Reading a nanobody interface on a ferritin-like protein

The target is a bacterial protein containing a ferritin/DPS domain. Its binding site is a largely helical surface where hydrophobic side chains lie among charged ones. All structures and binding outcomes here come from computation, not measurement.

Target sequence: MGGVAVGDPRHAAQITGVPRPPGGVEDALAMVSRLLEAHETILAEARDAATRTTQLGDGGTHDLLSQLIRTGEDQVRFLAEQLVVTLRTGA

Starting nanobody: QVQLQESGGGLVQPGGSLRLSCAASGSFRRILITGWYRQTPGNQRELVATITPLGVTDYADSLKGRFTISRENAENTVYLQMNSLKPEDTAIYYCKYLIETRSGRFYDYWGQGTQVTVSS

This is the structural model for those sequences.
């Protein structure tokens, strides 16, 4: 018998969910959430701009935007990995 | 405020495939990460795969190549495609959403669990 029923109150939490541990983990989650939000905005704008520079034939600007996009995507991967590590260690 | 709807489990022969889905509905500020976990009796729930809203994925090492997590952005739905299933994949599979509420609190929302049985 696994501990699923006690640690998984989905029907009882259908409205509210299972709270995360308080303190430093929640502060780290808030920081990561704000950083992800900022990265999503920047990446959306950079991808749109990269499309426009391709249409205009501006290869130099397109190359710079492509590098920004790659860097931003790497940073998003790093942040996502921190969420997984934080969740595993906070368990 | 958040509800999860899981589907897609069942009985399958070794070598077969199943696709699990988990849709989230309700009110929240943002989804931080979504994942699939699995559990067998007497054991701790283990991570299968995670995905972020931007599509960054992570997998348990032993499952890489056979399982694929994906998401449908417009519907807040995550999928787990399970190929080349083996009897040891038999477990209850749970989706989990880590969600930031509008008040700035963070909650894990777990699905009800979906039985996957791979006959030996």
């Amino acid at each position: 018998m696994g501990g699923v029923a006690v640690g998984d109150p989905r029907h009882a939490a259908q409205i509210t969910g299972v709270p995360r541990p308080p303190g430093g983990v929640e502060d780290a989650l808030a920081m990561v959430s704000r950083l992800l939000e900022a990265h999503e905005t920047i990446l959306a704008e950079a991808r749109d701009a990269a499309t426009r520079t391709t249409q205009l034939g501006d290869g130099g600007t397109h190359d710079l935007l492509s590098q920004l996009i790659r860097t931003g995507e790497d940073q998003v991967r790093f942040l996502a990995e921190q969420l997984v590590v934080t969740l595993r260690t906070g368990a | 405020q958040v509800q999860l709807q899981e589907s897609g489990g069942g009985l399958v022969q070794p070598g077969g495939s199943l696709r699990l889905s988990c849709a989230a509905s309700g009110s929240f500020r943002r989804i931080l990460i979504t994942g699939w976990y699995r559990q067998t009796p007497g054991n701790q729930r283990e991570l299968v795969a995670t995905i972020t809203p931007l599509g960054v994925t992570d997998y348990a090492d032993s499952l890489k190549g056979r399982f694929t997590i994906s998401r449908e952005n417009a519907e807040n739905t995550v999928y787990l495609q399970m190929n080349s299933l083996k009897p040891e994949d038999t477990a209850i599979y749970y989706c989990k959403y880590l969600i930031e509420t509008r008040s700035g609190r963070f909650y894990d929302y777990w699905g009800q669990g979906t039985q996957v049985t791979v006959s030996s």

Residues are numbered sequentially along each chain, not by an antibody scheme. Edited residues always belong to the binder, and the residues they touch belong to the target. Each round is compared with the template, the best design so far.

Problem. Asp58 in CDR2 grazes Val84, and Arg105 in CDR3 grazes Glu26. Will the target be bound less tightly after Asp58 to Glu and Arg105 to His?

Solution. No, more tightly, by prediction, and both edits enter the template. Glu58 forms a salt bridge with Arg77, although it lies near Glu81, and His105 hydrogen-bonds to Glu26. The pose shifts, shedding several contacts with the target's Arg20. Either new polar pairing may explain the gain.

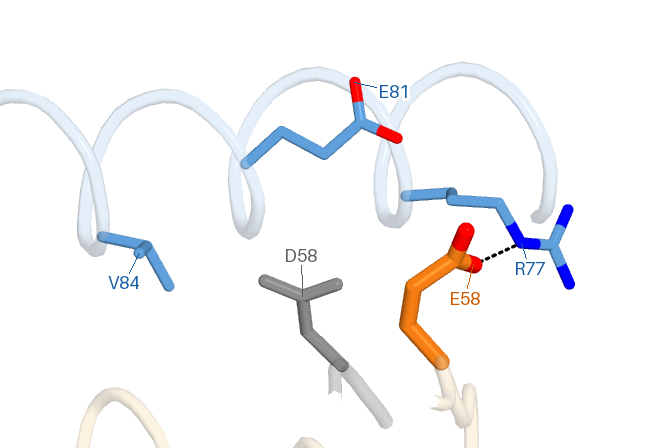
Asp58 to Glu near Arg77, Glu81 and Val84, with the old side chain gray, the new one orange and target residues blue. The close-ups each come from a single predicted structure, whose polar contacts are dashed; the discussion ignores those that don't recur across predictions.

Problem. Leu32 in CDR1 packs against Ser33 and Leu83, while His105 bonds to Glu26. What do Leu32 to Phe and His105 to Tyr do to the strength of the complex?

Solution. They are predicted to weaken it greatly, and no reliable pose emerges. Either larger ring could crowd the interface.

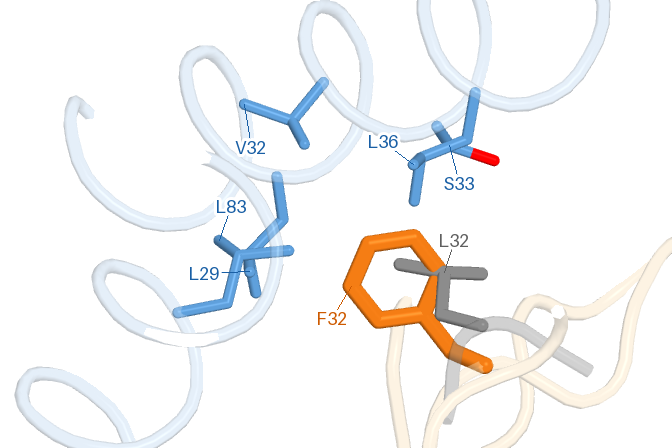
Leu32 to Phe beside the target's Leu29, Ser33, Leu36 and Leu83.

Problem. Arg29 in CDR1 pairs with Glu37 but sits near the positive Arg34. Thr50 in CDR2 brushes Val84. Could Arg29 to Glu and Thr50 to Leu give the binder a tighter hold?

Solution. No, the predicted hold is far looser, with no dependable placement. Glu29 might repel Glu37, or Leu50 might be too bulky.

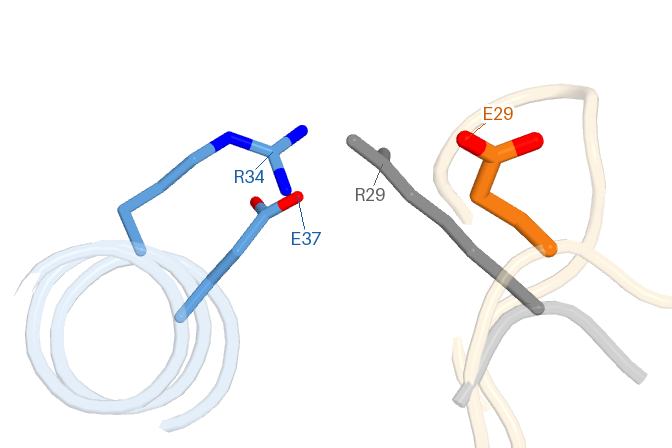
Arg29 to Glu near the target's Arg34 and Glu37.

Problem. Leu54 in CDR2 rests on Glu40 and Leu43, and its backbone hydrogen-bonds to Arg47. Will the target be bound less tightly after Leu54 to Phe?

Solution. Yes, less tightly in the model. Phe54 touches Glu40 and Val76, giving up Leu43 and Arg47. The pose shifts, and the binder's Ile33 leaves Leu83. The rigid ring probably cannot settle where leucine does.

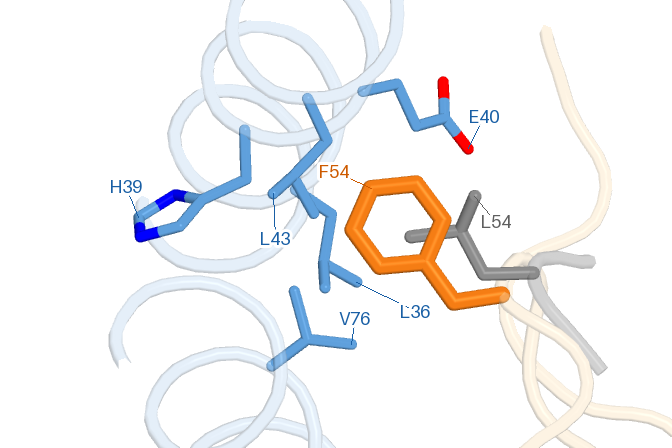
An overlay of Leu54 to Phe near Glu40, Leu43 and Val76.

Problem. Arg30 in CDR1 forms salt bridges with Glu37 and Glu40, and Val56 in CDR2 packs against Glu73, Val76 and Arg77. What do Arg30 to Asn and Val56 to Leu do to the complex?

Solution. They weaken it sharply in the prediction, leaving the pose uncertain. Asparagine lacks arginine's charge and reach, though the extra bulk at 56 could also matter.

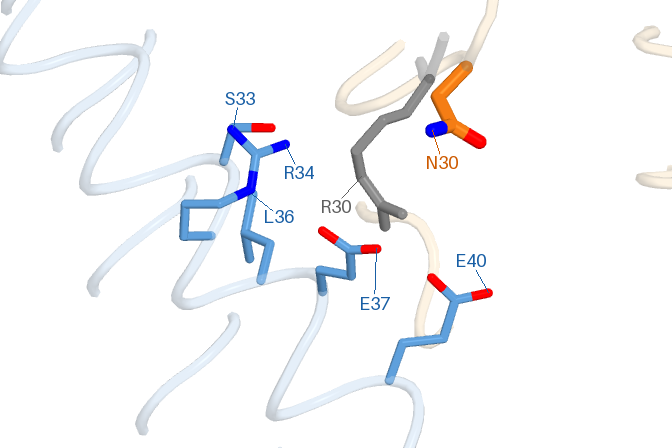
An overlay of Arg30 to Asn near Arg34, Glu37 and Glu40.

Problem. Arg30 bridges those two glutamates, and Thr52 in CDR2 lies against Val76. Could Arg30 to Lys and Thr52 to Leu tighten the hold?

Solution. No, a looser hold is predicted. Lys30 keeps the salt bridge to Glu40 but loses the one to Glu37, while Leu52 meets Ala80 and Val84. In the shifted pose, the binder's Val56 leaves Val76. Lysine's smaller charged head or leucine's bulk may be responsible.

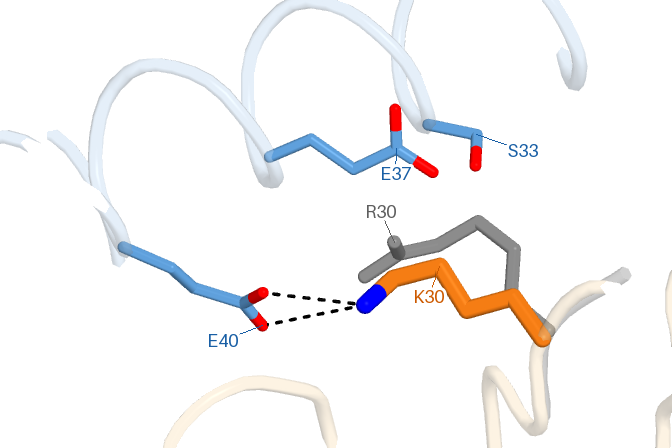
An overlay of Arg30 to Lys near Ser33, Glu37 and Glu40.

Problem. Ile33 in CDR1 packs against Ala80 and Leu83, and Asp108 in CDR3 against Leu87. Will the target be bound less tightly after Ile33 to Leu and Asp108 to Gln?

Solution. No, tighter binding is predicted, and both edits join the template. Leu33 retains Leu83, Gln108 retains Leu87, and a shift in pose lets the backbone of the binder's Thr57 hydrogen-bond to Arg77. A neutral amide may suit Leu87 better than a charge does, but neither edit is tested alone.

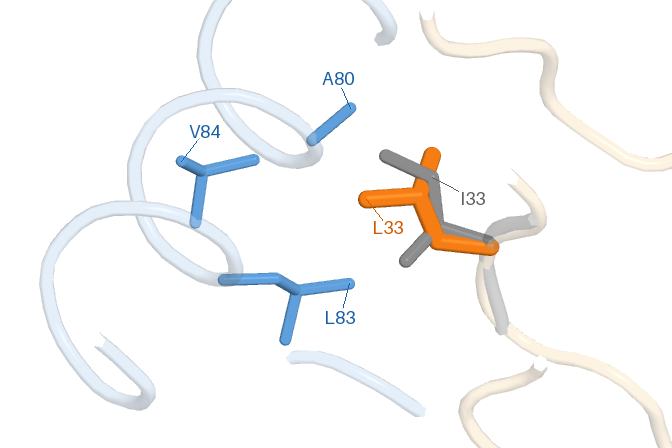
Ile33 to Leu beside Ala80, Leu83 and Val84.

Problem. Arg29 makes a salt bridge with Glu37. What does Arg29 to Ser do to the strength of the complex?

Solution. It strengthens the modelled complex, and Ser29 is carried forward. Serine makes no lasting target contact, and the binder's His105 loses its packing against Glu26, so the contacts do not explain the gain. An exposed salt bridge can be worth less than it looks.

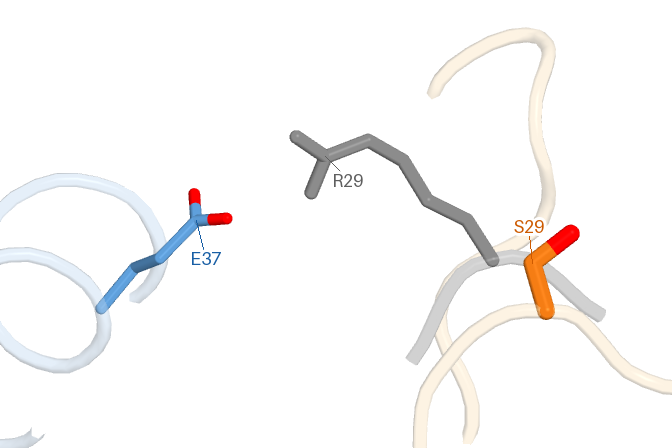
Arg29 to Ser near the target's Glu37.

Problem. Arg30 now hydrogen-bonds to the side chain and backbone of Ser33 and lies against Glu37, near Arg34. Phe106 in CDR3 covers Leu29, Ala30 and Ser33. Could Arg30 to Leu and Phe106 to Tyr give a tighter hold?

Solution. No, the computed hold is much looser, without a trustworthy pose. Leucine cannot make arginine's side-chain hydrogen bonds, and tyrosine may push a hydroxyl into a mostly nonpolar patch.

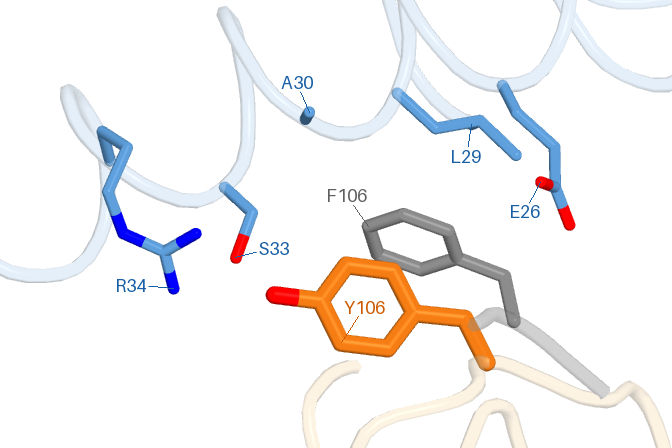
An overlay of Phe106 to Tyr near the target's Leu29, Ala30 and Ser33.

Problem. Leu54 still touches Glu40, Leu43 and Arg47, while Glu58 lies against Arg77, near Glu81. Will the target be bound less tightly after Leu54 to Phe and Glu58 to Asp?

Solution. Yes, far less tightly, by prediction. The binder adopts a different pose, with Phe54 against His39, Glu40, Leu43 and Glu73, and Asp58 salt-bridged to Arg77. Phe54 again lacks the Arg47 bond, and its earlier result makes it a likely contributor.

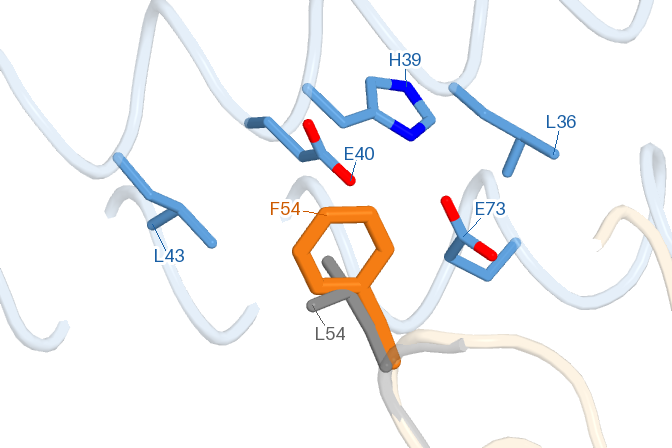
An overlay of Leu54 to Phe near His39, Glu40, Leu43 and Glu73.

Problem. Thr52 packs against Val76. What does Thr52 to Val do to the strength of the complex?

Solution. It is predicted to weaken it. The pose shifts, and Val52 only skims Val76 and Ala80. Since the two side chains are similar in shape, threonine's hydroxyl may help position the loop.

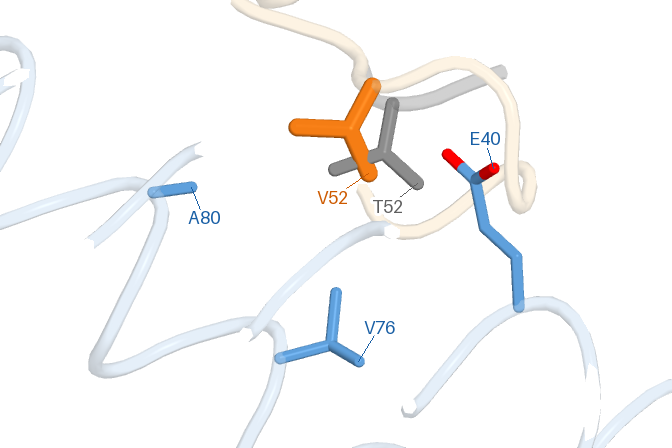
Thr52 to Val near Glu40, Val76 and Ala80.

Problem. Leu33 touches Leu83, and Leu98 in CDR3 touches Leu83 and Leu87. Could Leu33 to Gly and Leu98 to Ile tighten the hold?

Solution. No, the modelled hold is far looser, and the binder cannot be placed reliably. Glycine removes a hydrophobic side chain and isoleucine branches closer to the backbone, so either could spoil the packing around Leu83.

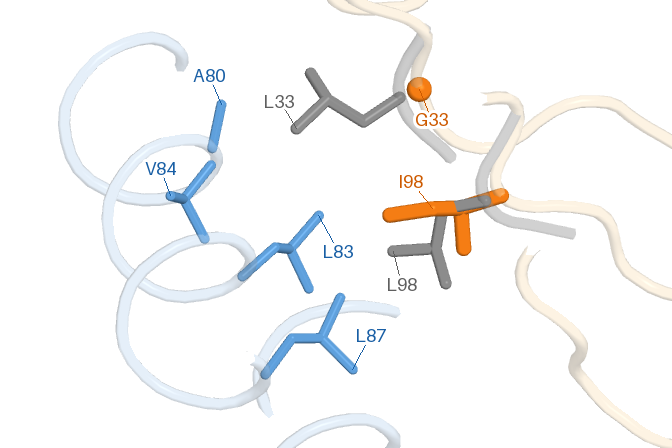
An overlay of Leu98 to Ile and Leu33 to Gly near Ala80, Leu83, Val84 and Leu87.

Problem. Pro53 in CDR2 just reaches Glu40, and Phe106 covers Leu29, Ala30 and Ser33. Will the target be bound less tightly after Pro53 to Glu and Phe106 to Leu?

Solution. Yes, much less tightly in the model. The binder docks differently: Glu53 has no stable partner, and Leu106 lands by Arg47, Glu73, Val76 and Arg77. Losing the ring may remove an anchor, while glutamate could reshape CDR2 or repel Glu40.

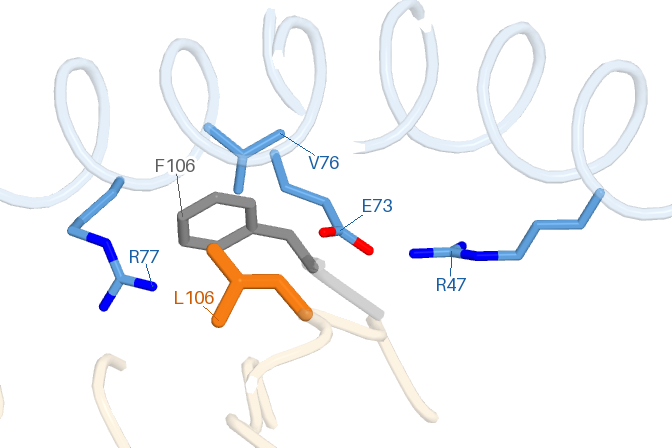
An overlay of Phe106 to Leu near Arg47, Glu73, Val76 and Arg77.

Problem. Arg30 engages Ser33 and Glu37, and the backbone of Thr57 in CDR2 bonds to Arg77. What do Arg30 to Asp and Thr57 to Val do to the complex?

Solution. They weaken it severely in the prediction, and no clear pose remains. Aspartate is short and would bring negative charge toward Glu37, though Val57 may share the blame.

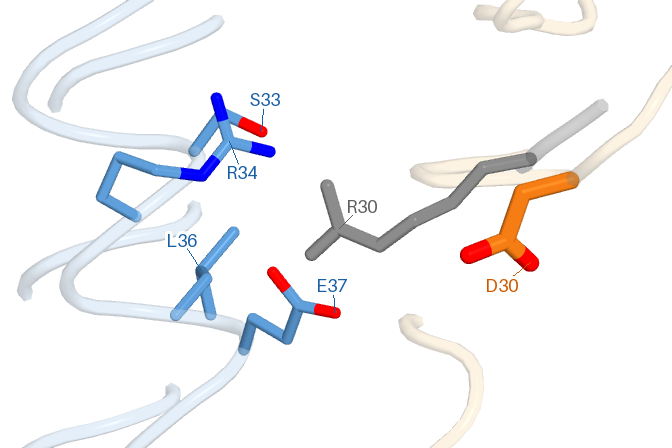
An overlay of Arg30 to Asp near Ser33, Arg34 and Glu37.

Problem. Thr52 rests on Val76, and Phe106 on Leu29, Ala30 and Ser33. Could Thr52 to Asp and Phe106 to His give a tighter hold?

Solution. No, a far looser hold is expected, with the placement unresolved. Both edits put more polar groups against nonpolar surfaces, where shedding water is probably costly.

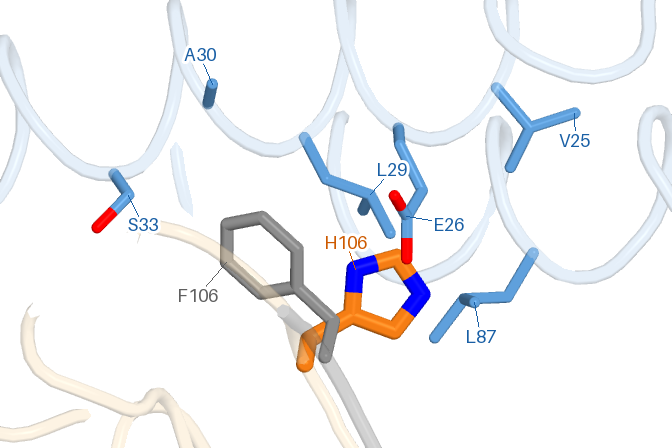
An overlay of Phe106 to His near the target's Leu29, Ala30 and Ser33.

Problem. Val56 nestles against Glu73, Val76 and Arg77. Will the target be bound less tightly after Val56 to Arg?

Solution. Yes, far less tightly, by prediction, with no credible pose. Although Glu73 offers an opposite charge, arginine is probably too long here and may repel Arg77. A size limit also fits the round with Leu56.

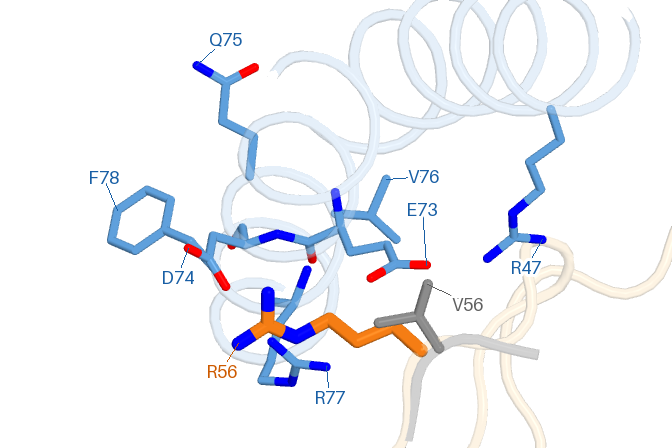
An overlay of Val56 to Arg near Glu73, Val76 and Arg77.

Problem. Arg30 hydrogen-bonds to Ser33 and packs against Glu37. What does Arg30 to Thr do to the strength of the complex?

Solution. It greatly weakens the modelled complex, leaving no dependable pose. This edit isolates position 30 and suggests that arginine's reach and hydrogen-bonding head both matter, consistent with every other replacement there.

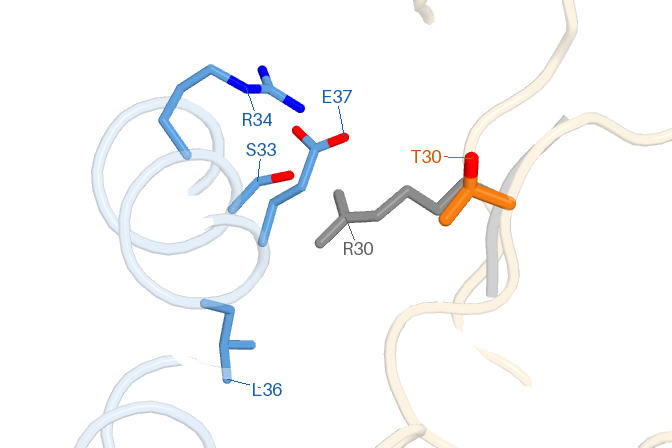
An overlay of Arg30 to Thr near Ser33, Arg34 and Glu37.

The best design carries Arg29 to Ser, Ile33 to Leu, Asp58 to Glu, Arg105 to His and Asp108 to Gln. It has a confidently modelled interface and is predicted to bind far better than the starting nanobody.

Final nanobody: QVQLQESGGGLVQPGGSLRLSCAASGSFSRILLTGWYRQTPGNQRELVATITPLGVTEYADSLKGRFTISRENAENTVYLQMNSLKPEDTAIYYCKYLIETRSGHFYQYWGQGTQVTVSS

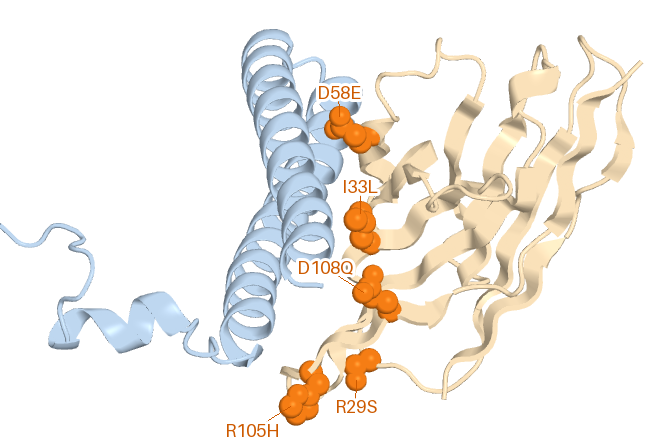
The final complex, with the target pale blue, the binder pale orange and side chains that differ from the start as orange spheres.

The predictions favor a binder with arginine at 30 reaching Ser33 and Glu37, threonine at 52 and a compact valine at 56 beside Val76, and leucine at 54 against Glu40 and Leu43. Single edits support each of these, as well as serine over arginine at 29.

With less direct evidence, they favor Phe106 over the target's Leu29 and Ala30, leucines at 32, 33 and 98 around Leu83, and neutral Gln108 beside Leu87. Polar contacts complete the modelled interface, with the binder's His105 at Glu26, Glu100 at Ser33 and Arg34, and Thr57 and Glu58 at Arg77. The predictions argue against replacing Arg30, enlarging positions 54 or 56, or making the hydrophobic contacts smaller or more polar.